Q: A tyrosine lies toward one end of a largely helical site on prefoldin subunit 5 from Chelicerata, and a 64-residue minibinder faces it.

Target: MAGENVTTVDLSELPLPRLTQIKQELDTQVEIFGSSLQQLKIAQKKYGDSKECVERMQNMKEGNSLLVPLTDSMYVPGELDETKKVLIDIGTGYYVEKEIPDAIDYFKRKVKFVTTQIEKVQQIMKDKLIAREVVIETMESKIQATLAAQQASVAAAKS

Starting binder: MKSLKEAMLELFEIMINVITDPEYREKFEKLKEELKKAGSDEEARKIFKEMMKIFEEYLDSFPV

Predicted starting complex, target first:
Amino acid sequence: MAGENVTTVDLSELPLPRLTQIKQELDTQVEIFGSSLQQLKIAQKKYGDSKECVERMQNMKEGNSLLVPLTDSMYVPGELDETKKVLIDIGTGYYVEKEIPDAIDYFKRKVKFVTTQIEKVQQIMKDKLIAREVVIETMESKIQATLAAQQASVAAAKS
Amino acid sequence: MKSLKEAMLELFEIMINVITDPEYREKFEKLKEELKKAGSDEEARKIFKEMMKIFEEYLDSFPV
Repeated sequence: MAGENVTTVDLSELPLPRLTQIKQELDTQVEIFGSSLQQLKIAQKKYGDSKECVERMQNMKEGNSLLVPLTDSMYVPGELDETKKVLIDIGTGYYVEKEIPDAIDYFKRKVKFVTTQIEKVQQIMKDKLIAREVVIETMESKIQATLAAQQASVAAAKS
Repeated sequence: MKSLKEAMLELFEIMINVITDPEYREKFEKLKEELKKAGSDEEARKIFKEMMKIFEEYLDSFPV
């Protein structure tokens, strides 16, 4: 309510070289956050696809002799009656055996964890993009003010 | 220019602050100190790439 919109830095008081530097710093920050966000989204899709694959196995008829192709991260145990279990690659050459409902929950928890990280990174990246826009607008305003002052000075000299 | 290292450290803290596994916590703290000491943008990018690799290993081995 107090109308307080001031941070520790008032951009309108900064000279154009400082605003340019701040913009370049924000560009670098957006690049780092964006690249990591892309990597997190790839992981999110990977775990989501694994969850869907296990969910499809859960819907298959038990006792079938069908061989079910899985993603490169999951394998069906050797006996067809054991289609209720999957082997999960946890990296470094190790596998964990889980019952189908437990595997679905496992991938669901992974998707939730990664989604939370994505949301944190997205929010901060959004804040940096907004700050970048404000810096650009401030730079444009300073340029217009400089041009207006120059035109006024020229007009005064004509008198 | 310190802006690259500052962005990498900020992002790393956001991503790892909820990770409690002692082995991974130790790995991340070591890499964080190396990043602080990096003397060039090239060195900082190498360390950050390793940090992201270790984070991906954590995701794959997800204990929760």

How do they meet?

A: The binder's first helix lies along target Ile32 and Phe33, and its third reaches that tyrosine, Tyr47. Every structure and outcome here is computed, with no measured affinity behind it. Each design edits the baseline, the best binder so far.

Q: The first design changes binder Met52 to Leu, Phe55 to Tyr and Asp60 to Glu. Met52 rests on target Ser36 and Gln39, Phe55 grazes Leu40 and Phe113, and Asp60 bonds with Lys46, Tyr47 and Tyr106. Do you estimate that binding strengthens, weakens or holds?

A: It weakens greatly, by this estimate. No reliable pose emerges, so these conservative-looking edits cannot be judged separately.

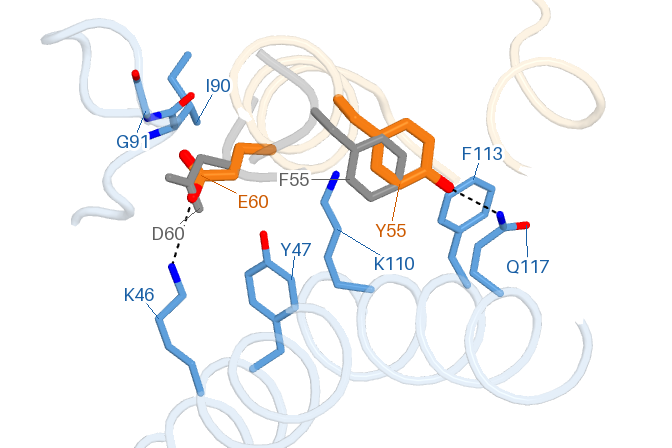
Asp60 to Glu and Phe55 to Tyr near target Lys46, Tyr47 and Phe113, with old side chains gray, new ones orange and target residues blue. Throughout, dashed lines are the polar contacts of just the one model drawn; the text counts only contacts that most of the models share.

Q: Binder Leu4 packs against target Thr28 and Ile32. Describe the change in predicted affinity from Leu4 to Ala.

A: Predicted affinity rises, and this becomes the baseline. Alanine only brushes those residues, and binder Met15 leaves target Leu40. Lost contacts hardly explain a gain; perhaps less bulk lets the helix settle better.

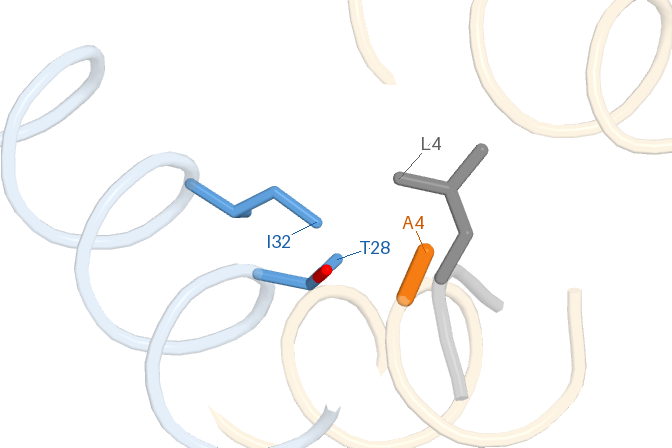
Leu4 to Ala beside target Thr28 and Ile32.

Q: Binder Phe55 now rests on target Leu40. Briefly: Phe55 to Asn and predicted binding?

A: Impairs it badly. Asparagine hydrogen-bonds to target Gln39, but that probably cannot replace a large nonpolar ring against leucine.

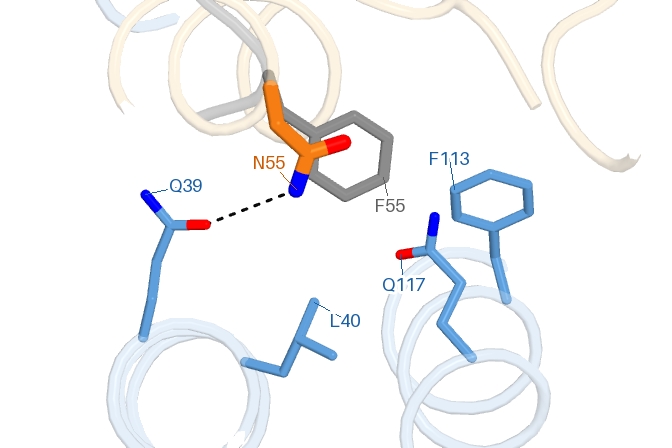
Phe55 to Asn among target Gln39, Leu40 and Phe113.

Q: Binder Glu10 touches target Phe33 and forms a salt bridge with Lys128. Is Glu10 to Ser a predicted downgrade?

A: No, essentially a lateral move, so the baseline stands. Serine still touches Phe33 but loses the bridge, which may be worth little because water competes for exposed charges.

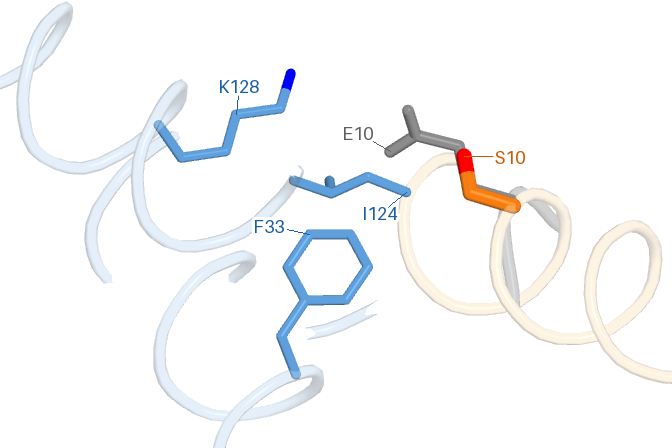
Glu10 to Ser near target Phe33, Ile124 and Lys128.

Q: Binder Leu11 nestles among target Ile32, Phe33, Ser36 and Val121. What is your estimate for Leu11 to Asn?

A: Binding weakens, by this estimate. Asparagine keeps Phe33 and hydrogen-bonds to Ser36, but gives up Ile32 and Val121. A polar amide likely suits this greasy patch poorly.

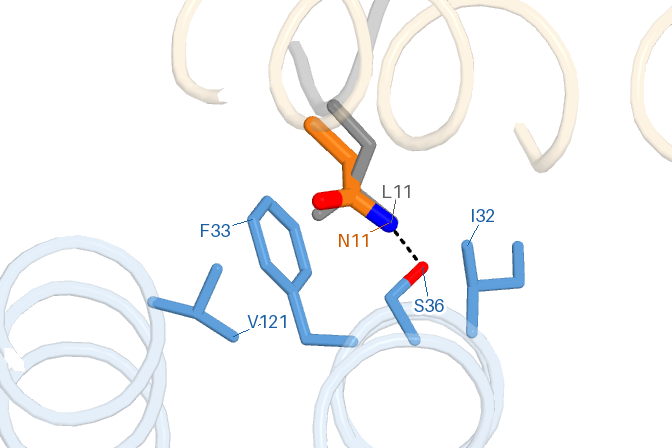
Leu11 to Asn amid target Ile32, Phe33, Ser36 and Val121.

Q: Binder Glu6 skims target Gln29, Ile14 lies against Lys120 and Ile124, and Phe62 has a backbone hydrogen bond with Lys110. How does predicted affinity respond to Glu6 to His, Ile14 to Trp and Phe62 to Asp?

A: It falls steeply, with no dependable pose. Tryptophan may be too bulky there, but the other edits could share the blame.

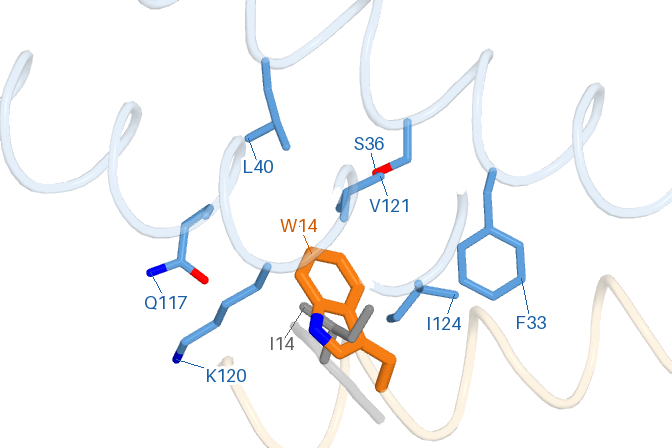
Ile14 to Trp near target Phe33, Lys120 and Ile124.

Q: Binder Ser3 hydrogen-bonds to target Gln29 and the backbone of Glu25. Briefly: Ser3 to Ala and predicted binding?

A: No real effect, and serine stays for now. Alanine packs against both residues and keeps a backbone hydrogen bond with Gln29, so the hydroxyl seems dispensable.

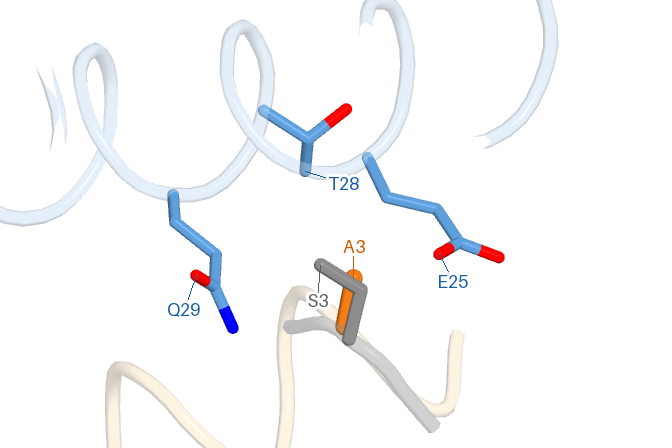
Ser3 to Ala beside target Glu25, Thr28 and Gln29.

Q: Binder Phe48 covers target Ile32, Phe55 meets Leu40, and Phe62 has its backbone bond with Lys110. Should Phe48 to Arg, Phe55 to Met and Phe62 to Asn count as a predicted downgrade?

A: Yes, a large one, without a credible pose. Removing three aromatic rings could harm both the interface and the binder's own fold.

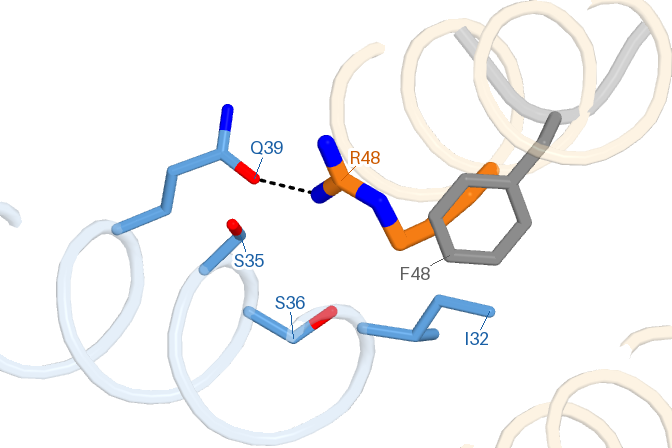
Phe48 to Arg near target Ile32, Ser36 and Gln39.

Q: Binder Met8 touches target Ile32, Leu11 fills the patch around Phe33, and Val18 meets Phe113 and Gln117. Your best estimate for Met8 to Phe, Leu11 to Val and Val18 to Ile?

A: Binding weakens sharply, by this estimate. Phe8 keeps Ile32 and Ile18 keeps Phe113, but Val11 reaches only Phe33, and binder Phe48 and Phe55 lose their usual partners. Valine may be too short, though this design does not isolate it.

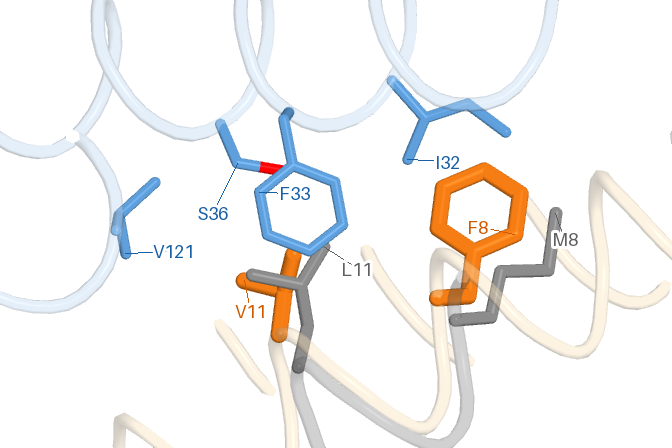
Leu11 to Val and Met8 to Phe by target Ile32, Phe33, Ser36 and Val121.

Q: Binder Ser3 bonds with target Glu25 and Gln29, Ala44 has no lasting contact, and Pro63 grazes Arg109 and Lys110. Describe predicted affinity after Ser3 to Ala, Ala44 to Gln and Pro63 to Ser.

A: It rises, and all three edits enter the baseline. Ala3 sits as it did when tried alone, while Gln44 and Ser63 make no steady target contact. The backbone bond with target Lys110 passes from binder Phe62 to Ser61. The tail may settle differently, but no single edit can be credited.

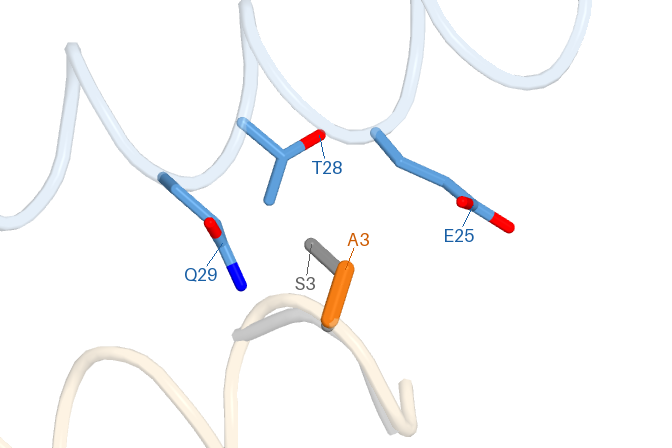
Ser3 to Ala facing target Glu25, Thr28 and Gln29.

Q: Binder Val18 touches target Phe113 and Gln117, Phe48 touches Ile32, and Phe62 now rests on Val96. Briefly: Val18 to Ala, Phe48 to Tyr, Phe62 to Met and predicted binding?

A: Little effect, so none is kept. Ala18 retains Phe113, Tyr48 hydrogen-bonds to the target backbone at Ile32 and Ser36, and Met62 lies against Lys110 and Phe113. Binder Leu11 loses Ile32, so gains and losses may cancel.

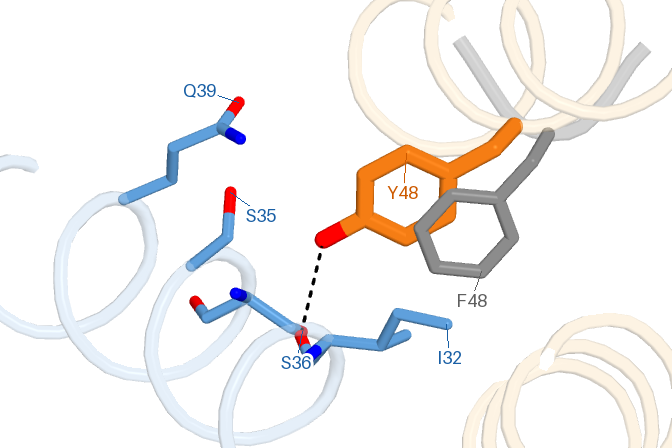
Phe48 to Tyr by target Ile32, Ser35 and Ser36.

Q: Binder Phe48 covers target Ile32, Glu56 has no steady partner, and Leu59 packs against Tyr47, Phe113 and Val114. Are Phe48 to Tyr, Glu56 to Leu and Leu59 to Ile together a predicted downgrade?

A: No, another lateral move, also set aside. Tyr48 adds hydrogen bonds around target Ser35 and Ser36, and Leu56 merely skims Gln39, Leu40 and Ala43. Ile59 loses a backbone bond with Tyr47 but keeps leucine's packing, suggesting that either shape fits.

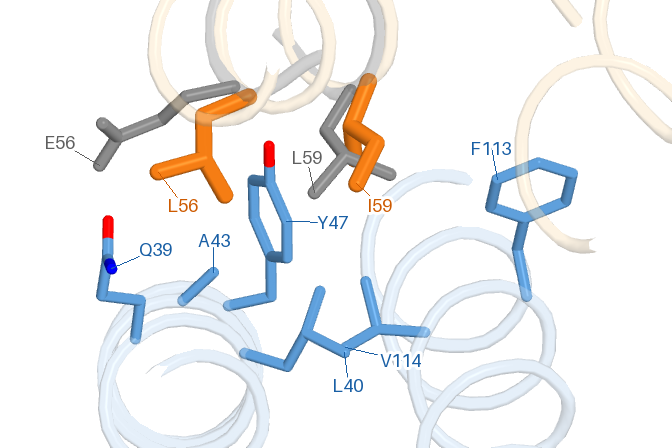
Leu59 to Ile and Glu56 to Leu near target Leu40, Tyr47, Phe113 and Val114.

Q: Binder Ala3 sits against target Glu25 and Gln29. Would you estimate that Ala3 to Leu strengthens, weakens or preserves binding?

A: It weakens considerably, by this estimate. Leucine keeps Glu25 and the backbone bond but stops packing against Gln29, and binder Ile14 loses target Lys120. Since serine and alanine both fit, the extra bulk may displace the helix.

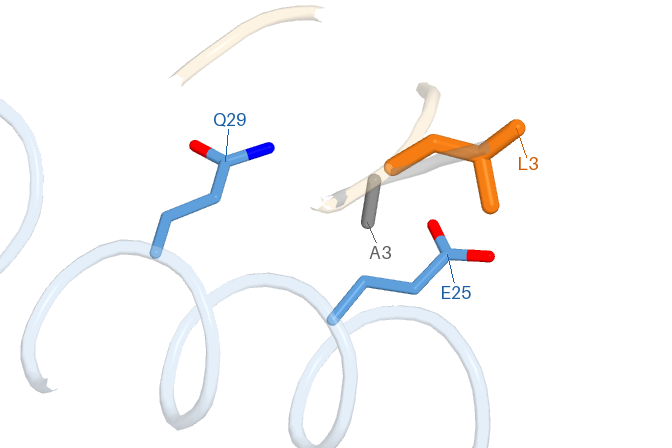
Ala3 to Leu beside target Glu25 and Gln29.

Q: Binder Val18 contacts target Phe113 and Gln117. Describe predicted affinity with Val18 to Ala alone.

A: It holds steady, and valine stays. Alanine still reaches Phe113, so the lost Gln117 contact appears to matter little.

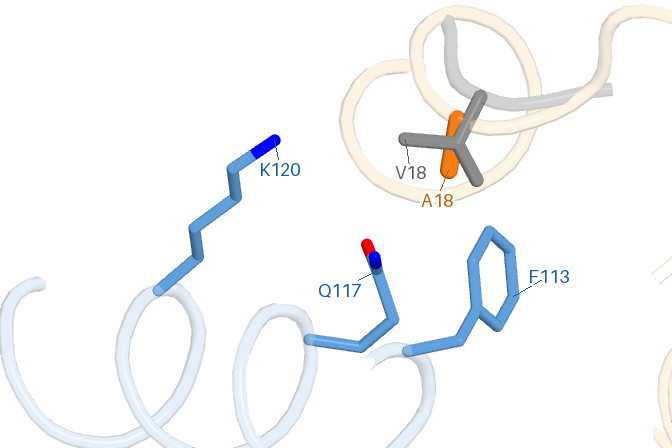
Val18 to Ala near target Phe113, Gln117 and Lys120.

Q: Binder Phe55 meets target Leu40, Asp60 pairs with Lys46 and hydrogen-bonds to Tyr47, and Phe62 touches Val96. Briefly: Phe55 to Asp, Asp60 to Ala, Phe62 to Arg and predicted binding?

A: Impairs it severely. The binder takes a different pose, with Asp55 against target Leu14 and salt-bridged to Arg18, while Ala60 and Arg62 find no steady partner. Losing nonpolar and charged anchors together plausibly undoes the original fit.

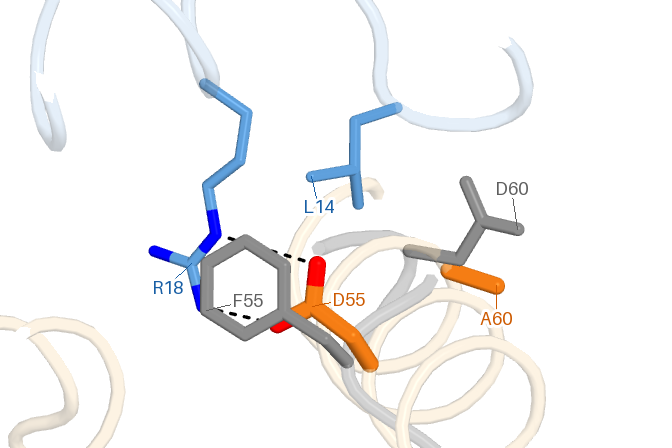
Asp60 to Ala and Phe55 to Asp, with the old binder laid onto the new pose and target Leu14 and Arg18 drawn.

Q: Binder Asp21 and Glu29 have no lasting target contact, while Asp60 holds target Lys46 and Tyr47. Are Asp21 to Ile, Glu29 to Leu and Asp60 to Glu a predicted downgrade?

A: Yes, a downgrade, and the pose shifts. Ile21 touches target Gly91, Leu29 and Glu60 have no steady partner, and binder Leu11 loses target Val121. Glutamate may be too long for aspartate's bonds, although its effect is not isolated.

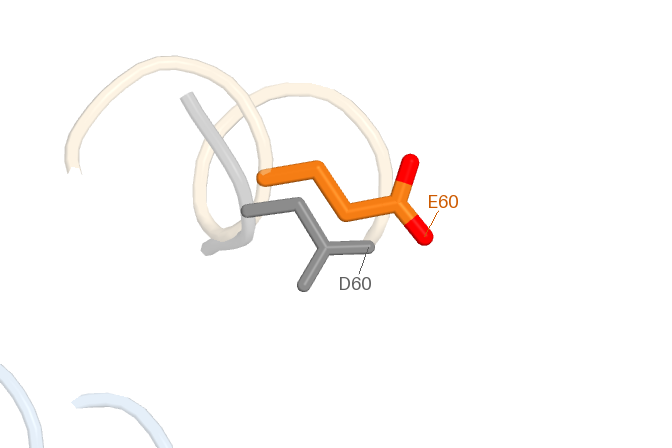
Asp60 to Glu, with the old binder laid onto the new pose and no target residue close enough to draw.

Q: Which design is best overall?

A: The one carrying Ser3 to Ala, Leu4 to Ala, Ala44 to Gln and Pro63 to Ser. It is predicted to bind far better than the start, with a confidently modelled interface.

Final binder: MKAAKEAMLELFEIMINVITDPEYREKFEKLKEELKKAGSDEEQRKIFKEMMKIFEEYLDSFSV

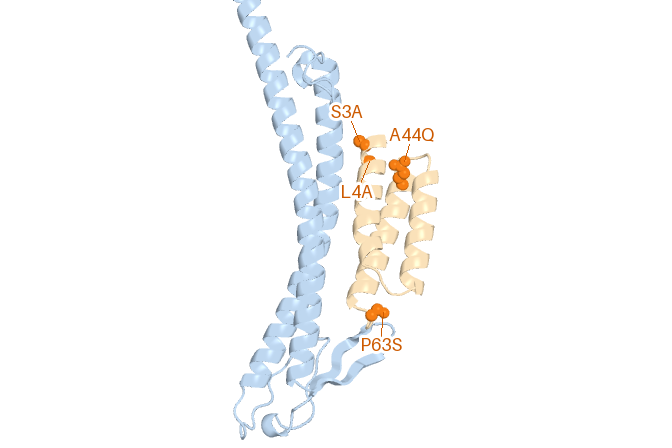
The whole final complex, target pale blue and binder pale orange, with side chains that differ from the start as orange spheres.

Q: What does this target want from a binder?

A: The predictions favor small residues at binder positions 3 and 4, facing target Glu25 to Ile32, followed by broad nonpolar packing. That means Leu11 in the patch of target Ile32, Phe33 and Val121, Phe55 against Leu40, and leucine or perhaps isoleucine at 59 against Tyr47, Phe113 and Val114. Binder Met8, Ile14, Met52 and an aromatic ring at 48 complete that surface. Asp60 seems worth keeping for target Lys46 and Tyr47, though it only ever changes alongside other edits. Binder positions 10 and 18 tolerate smaller residues.

The predictions disfavor bulk at position 3 and trading nonpolar packing at 11 or 55 for a hydrogen bond.